Fitting a nanobody to a dinitrogenase iron-molybdenum cofactor protein

The site on this target, a dinitrogenase iron-molybdenum cofactor protein from Mycoplasmatota, poses a mixed chemical problem. Its strands place a glutamate among hydrophobic side chains, while a nearby helix runs out into a loop with exposed backbone. A binder has to cover the greasy parts without leaving the polar groups short of partners.

Target sequence: MLVVAIAVKDNLIAQHFGHCDYFKVYEVENNQIKNDYQIKNPPHQKGALPNFLYQNNINVVITGNLGEMAVNNLVNLGIEAIRGVEGQPEEIIKKYLNNTLESSNVICEEHQNHNH

Starting nanobody: QVQLVESGGGSVQAGGSLRLSCAASGNTLIVRAYGWFRQAPGKEREGVAALHRLLGRTYYADSVKGRFTVSLDNAKNTVYLQMNSLKPEDTALYYCAAMDLSKINVTLEPSDYAYWGQGTQVTVSA

Structure prediction before any mutation:
């Protein structure tokens, strides 16, 4: 079982990991989507999101933008981080599973709890 | 940092089999995929097989499809290449490599792999 979370804002992949509305979660087995659900983004706290995802048994997180510190925190918890992605969650998960997901190579500074 | 150490190379007659091993150590959580590459004298390094660490999906060069199998033992962090029906043209120095998280898609392109082992020689005689 592989559990993939996609950060969502306004029905698209969120461009700011910490400011998404929710995570769209896909449970994958044998390269097929077996289940999907949503989990709300928790109240903003510095550094809280990687542990939140870990506690929800997330194996992979896909988002539009993600800072180096957040990547390191996710990796230390055993969560694969994929950044620089655009589009709708339903398209993104299919491309990820089919080895055709592309990165836009957009990099910007990111705070896990974006307050300003 | 990821360290990779290959073993299992040797000499075999055409039609024979060998199994290569690659012990991965260090921070293997940053590995997106493992790959096997080979280089014959005077030739460019070429991709042979790859495996996505989390999905387990495998990829093969056309020249080895149906003869070679890549696999991963997660408990041992060890990648294997089972080579069956070996041909003299399979003679090469074989390398294990690891793709980090800077790439999303698994490829057989050497330039997409960040960490490399020292290589193990495979020689197939006619």
């Amino acid at each position: 079982m592989l559990v993939v979370a996609i950060a969502v804002k306004d029905n698209l992949i969120a461009q700011h990991f910490g400011h998404c509305d929710y995570f769209k979660v896909y449970e994958v087995e044998n390269n097929q989507i077996k289940n999907d659900y949503q989990i709300k983004n928790p109240p903003h706290q510095k550094g809280a999101l990687p542990n939140f995802l870990y506690q929800n048994n997330i194996n992979v997180v896909i988002t539009g933008n993600l800072g180096e510190m957040a990547v390191n925190n996710l990796v230390n918890l055993g969560i694969e981080a994929i950044r620089g992605v655009e589009g709708q969650p339903e398209e993104i998960i299919k491309k990820y599973l089919n080895n055709t997901l592309e990165s836009s190579n957009v990099i910007c500074e990111e705070h896990q709890n974006h307050n300003h | 940092q990821v360290q990779l150490v290959e073993s299992g190379g040797g000499s075999v007659q055409a039609g024979g089999s060998l199994r290569l091993s690659c012990a991965a150590s260090g921070n293997t959580l940053i590995v997106r995929a493992y790959g096997w590459f080979r280089q014959a004298p005077g030739k460019e390094r070429e991709g042979v097989a790859a495996l996505h660490r989390l999905l387990g999906r495998t990829y093969y060069a056309d020249s080895v499809k149906g003869r070679f199998t890549v696999s991963l033992d997660n408990a041992k962090n060890t990648v294997y290449l089972q080579m069956n029906s070996l041909k003299p043209e399979d003679t090469a120095l074989y390398y294990c490599a690891a793709m980090d998280l800077s790439k999303i898609n698994v490829t057989l392109e050497p330039s997409d792999y960040a960490y490399w082992g020292q290589g193990t020689q495979v020689t197939v005689s006619a």

Every structure and binding outcome here is computed, and none is measured. Residues are numbered sequentially along each chain, without an antibody numbering scheme.

In the starting model, the binder's CDR1 rests L29 against target V75 and G78, and R32 forms a salt bridge with target E80. In CDR2, L54 meets target E80, L55 lies against target L2 and Y96, and Y59 touches target N99. In CDR3, I104, N105 and V106 follow the target loop from N99 to S103. Each mutant is made from, and compared with, the best design so far, called the template.

Mutant 1. With N105T and V106H in CDR3, the binder is predicted to be far looser than the template. Binder N105 normally hydrogen-bonds to the backbone of target T100 and L101, and the backbone of binder V106 bonds to target N99. The mutant cannot be placed reliably on the target. Threonine may fail to reach asparagine's partners, or histidine may crowd the loop, but the effects cannot be separated.

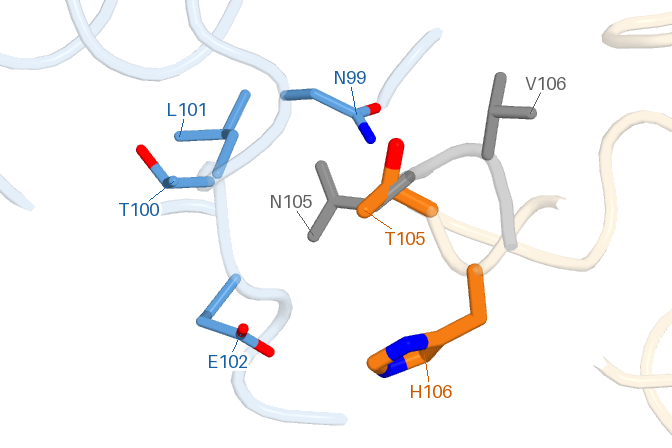
N105T and V106H are laid onto the template's pose beside target N99 to E102, with old side chains gray, new ones orange and target residues blue. Only one of the repeated predictions is pictured each time, with dashes for its possible hydrogen bonds; the text follows the consensus of the predictions, so the two can differ.

Mutant 2. For R32S in CDR1 and L55I in CDR2, the prediction is sharply reduced binding. No dependable bound arrangement emerges. Serine cannot replace the salt bridge from binder R32 to target E80, and isoleucine, which branches closer to the backbone than leucine, may fit less well against target L2 and Y96. Either could be responsible.

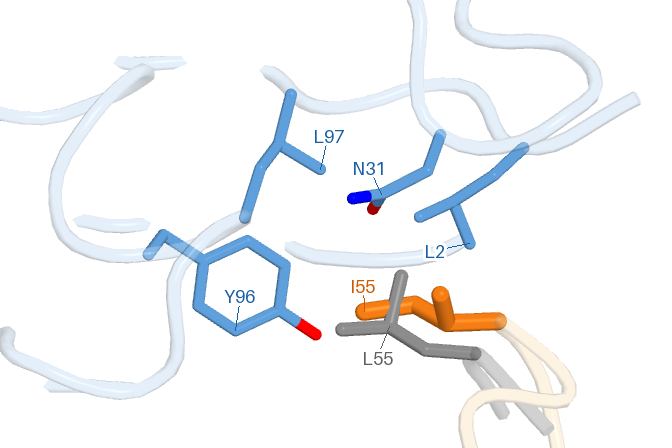
L55I is shown with target L2, N31, Y96 and L97.

Mutant 3. Where R32Y and L55V are made, predicted affinity falls steeply. The binder's position is again uncertain. Tyrosine offers bulk but no positive charge to target E80, while valine shortens the side chain facing target L2 and Y96. Since the same positions change together, this mutant cannot tell us which matters more.

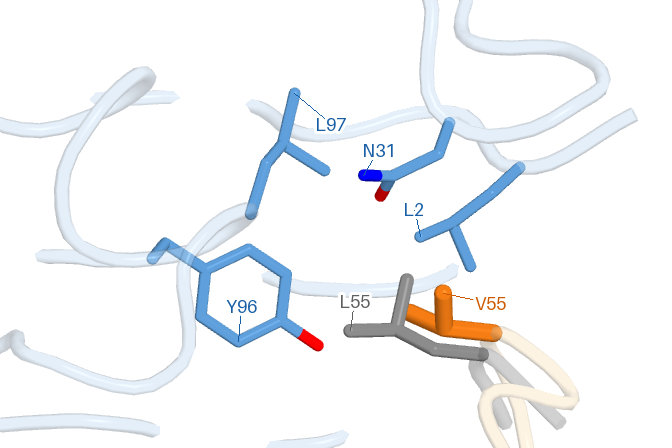
L55V is shown with target L2, N31, Y96 and L97.

Mutant 4. With L54D in CDR2 and L101M in CDR3, the binder is expected to be much looser than the template. Binder L54 lies against target E80, whereas the binder's own L101 only grazes target V75 and E80. There is no trustworthy model of the new contacts, but repulsion between the aspartate and target E80 is a plausible cause.

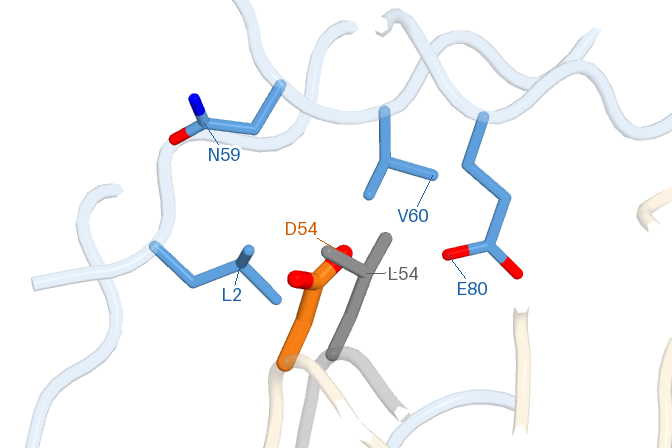
L54D is shown with target L2, N59, V60 and E80.

Mutant 5. The predicted call on R57P in CDR2 and I104H in CDR3 is that they greatly reduce binding. In the template, R57 hardly reaches target N31, while I104 nestles against target I82, L101 and S103. The mutant finds no convincing placement. Histidine may be too polar for that largely hydrophobic patch, and proline may distort CDR2.

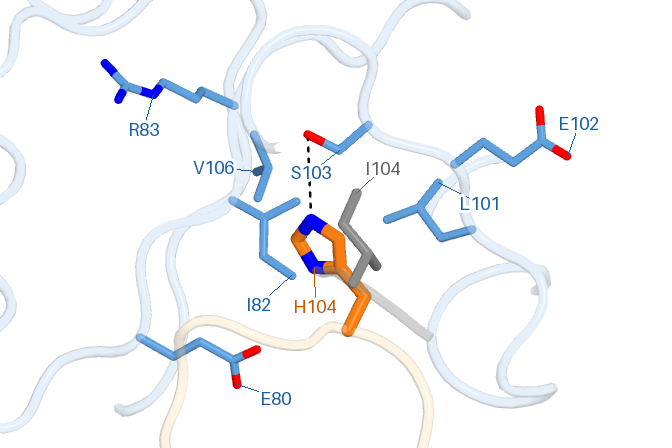
I104H is shown with target residues including I82, L101 and S103.

Mutant 6. Where I104V and N105D are made in CDR3, computed affinity drops a long way. The modelled complex is too uncertain to read, so only the old contacts can guide us. Valine trims the side chain that meets target I82 and L101. Aspartate, unlike asparagine, cannot donate a side-chain hydrogen bond to the target backbone, and it brings negative charge near target E102.

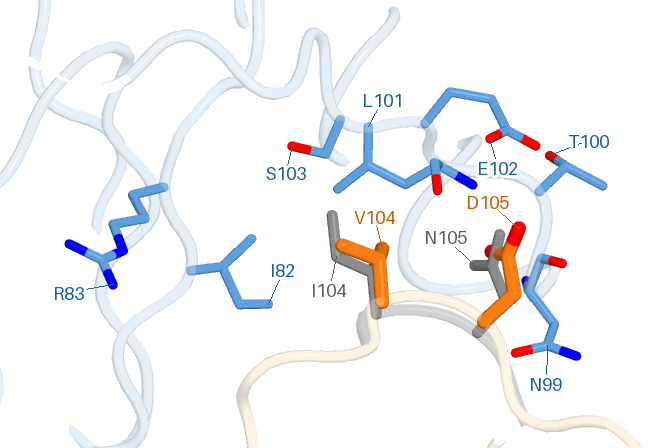
I104V and N105D are laid onto the template's pose beside target I82, R83 and N99 to S103.

Mutant 7. With R57N alone in CDR2, the binder is predicted to be far tighter than the template. Arginine only brushes target N31, but asparagine hydrogen-bonds to it and to the backbone of target L97. A short polar side chain seems to match this spacing better than a long, flexible one. This mutant becomes the template.

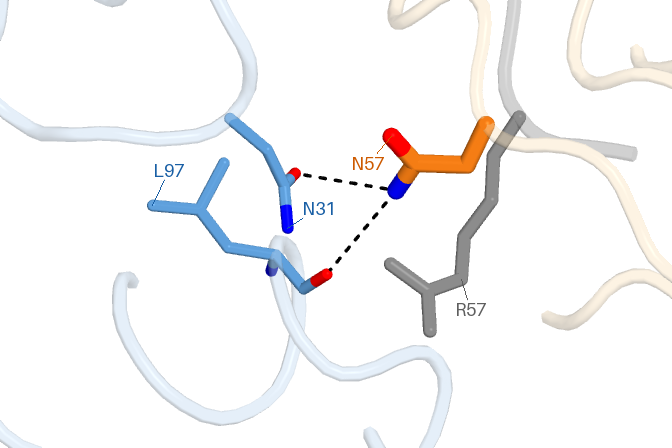
R57N is shown with target N31 and L97.

Mutant 8. For H52R in CDR2 and N105L in CDR3, the prediction is enhanced binding. Binder H52 makes only glancing contact with target E80 and Y96, whereas arginine hydrogen-bonds to the backbone of target Y96 and L97. Carbonyls at the end of a helix are natural partners for arginine. Binder L105 gives up asparagine's bond to the backbone of target L101, but still lies along target N99 to L101 and extends to E102. Elsewhere, binder L101 loses contact with target E80. The gain belongs to the pair, and both mutations are carried forward.

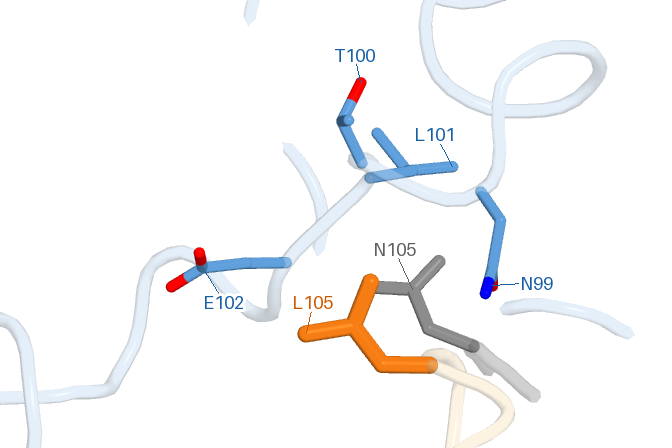
N105L is shown with target N99, T100, L101 and E102.

Mutant 9. Where N57D in CDR2 and M99I in CDR3 are made, predicted affinity climbs. Binder D57 keeps the hydrogen bond to target N31 and now fits closely against that residue. Binder position 99 has no lasting target contact before or after, so contacts do not explain any part it plays. Binder R52 gains contact with target N99 as binder L105 loses it, and binder L55 parts from target L97. Neither mutation is tested alone, and both enter the template.

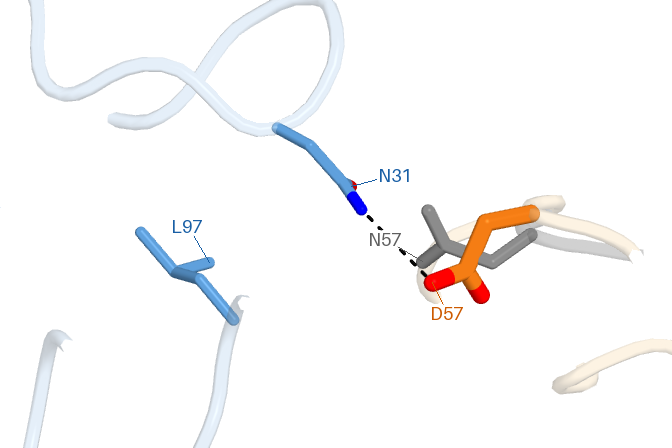
N57D is shown with target N31 and L97.

Mutant 10. With L54H and L55F in CDR2, the modelled binder is far looser than the template. Binder H54 stays on target E80 but trades L2 for V60. Binder F55 keeps target L2, leaves Y96 and spreads onto V28, N31 and L97. Although binder Y59 gains a hydrogen bond to target N99, binder D57 loses its hold on target N31. The larger ring may displace the aspartate, suggesting that new contacts can cost more useful ones.

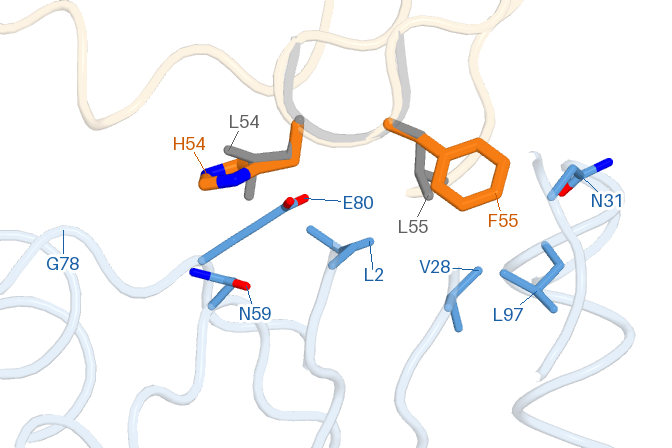
L54H and L55F are shown with target residues including L2, V28, N31, E80 and L97.

Mutant 11. The predicted call on L55T is that it strongly reduces binding. Leucine sits firmly against target L2 and Y96, which the smaller, more polar threonine scarcely reaches. Binder R52 also loses its bonds to the backbone of target Y96 and L97, bonding to target N99 instead. Added CDR3 contacts with target N99 and E102 do not compensate. This single mutation suggests that L55 both covers a hydrophobic patch and helps position CDR2.

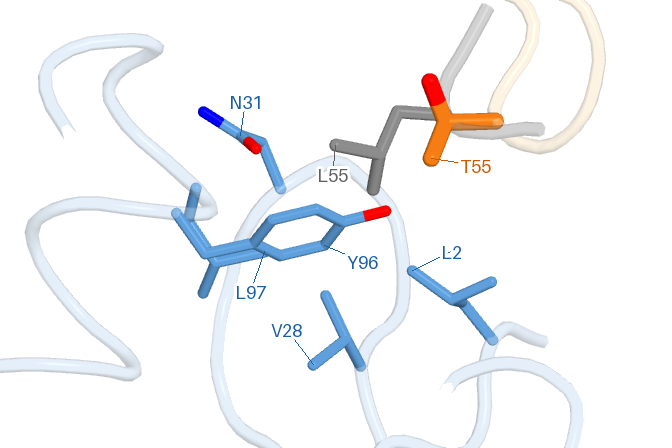
L55T is shown with target L2, V28, N31, Y96 and L97.

Mutant 12. Where I104V and V106P are made in CDR3, expected affinity falls sharply. Binder V104 retains target I82 and S103 but no longer reaches target L101. Binder P106 touches target N99 without the former backbone hydrogen bond, consistent with proline's lack of an amide hydrogen. Binder L105 also shifts from target E102 to N99. Either mutation could account for the loss.

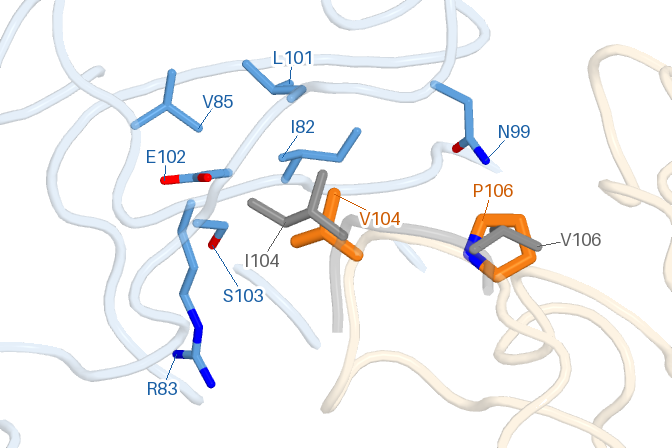
I104V and V106P are shown with target residues including I82, N99, L101 and S103.

Mutant 13. With R52L alone in CDR2, the binder is predicted to be much looser than the template. Arginine bonds to the backbone of target Y96 and L97 and leans on target N99, whereas the leucine mutant has no reliable placement. Leucine's side chain cannot donate hydrogen bonds, which supports the idea that those bonds help anchor this template.

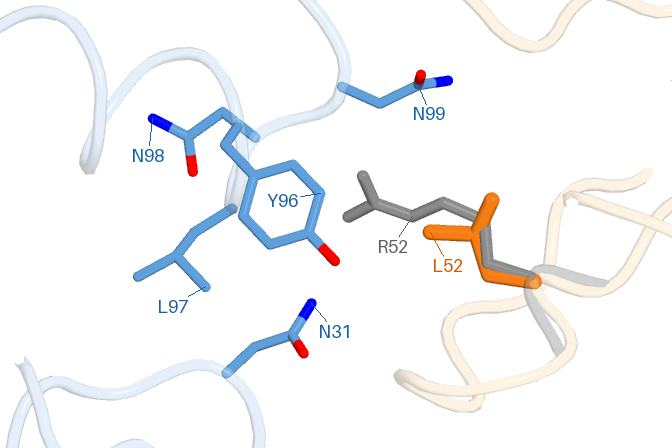
R52L is laid onto the template's pose beside target N31 and Y96 to N99.

Mutant 14. For R32Y in CDR1 and L105W in CDR3, the prediction is reduced binding. Binder Y32 touches target E80 and Y96 but forfeits the salt bridge. Binder W105, despite its size, keeps target E102 and loses T100 and L101. Binder L101 and I104 pick up target E80 and E102 respectively, while binder D57 lets go of target N31. The added packing apparently fails to repay these losses, though neither mutation can be singled out.

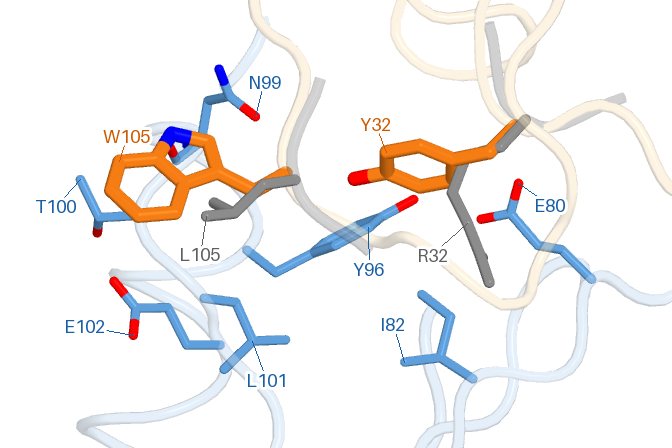
R32Y and L105W are shown with target E80, I82, Y96 and N99 to E102.

Mutant 15. Where L105K is made, predicted affinity is roughly preserved. Leucine lies along target T100, L101 and E102. Lysine instead touches target N99 and E102, forming a salt bridge with the latter. The charge pair seems to offset the lost packing, and the template keeps leucine.

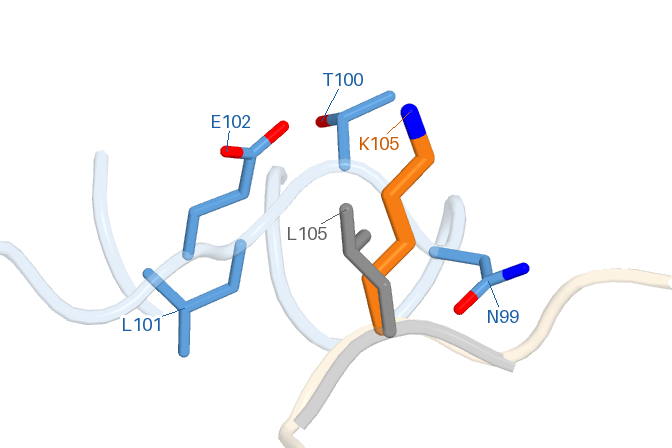
L105K is shown with target N99, T100, L101 and E102.

The best design overall is mutant 9, which carries H52R, R57D, M99I and N105L relative to the start. It is predicted to bind far better than the starting nanobody, and its interface is modelled with confidence.

Final sequence: QVQLVESGGGSVQAGGSLRLSCAASGNTLIVRAYGWFRQAPGKEREGVAALRRLLGDTYYADSVKGRFTVSLDNAKNTVYLQMNSLKPEDTALYYCAAIDLSKILVTLEPSDYAYWGQGTQVTVSA

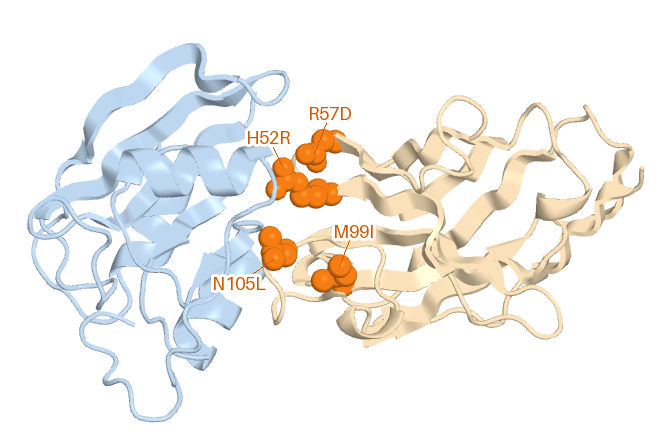
The whole final complex is shown with the target pale blue, the binder pale orange and side chains that differ from the start as orange spheres.

Against this target, the predictions favor a CDR2 that combines hydrogen bonds with closely sized hydrophobic contact. Single mutations give the clearest evidence: arginine at binder 52 for the backbone of target Y96 and L97, leucine at binder 55 for target L2 and Y96, and a short polar residue at binder 57 for target N31. Asparagine serves there, as does aspartate in the company of M99I.

Around target E80, the favored design has salt bridges from binder R32 and R53, with binder L54 alongside. Along the target loop, it keeps binder I104 against target I82 and L101, and a backbone at binder 106 able to bond to target N99. These preferences are less certain, resting on paired mutations or on modelled contacts alone. Binder 105 accepts leucine or lysine about equally.

The predictions argue against threonine at binder 55 and leucine at 52. More tentatively, they disfavor removing the charge at 32, placing an acid at 54, crowding 54 and 55 with rings, shortening 104 or making it polar, and putting proline at 106.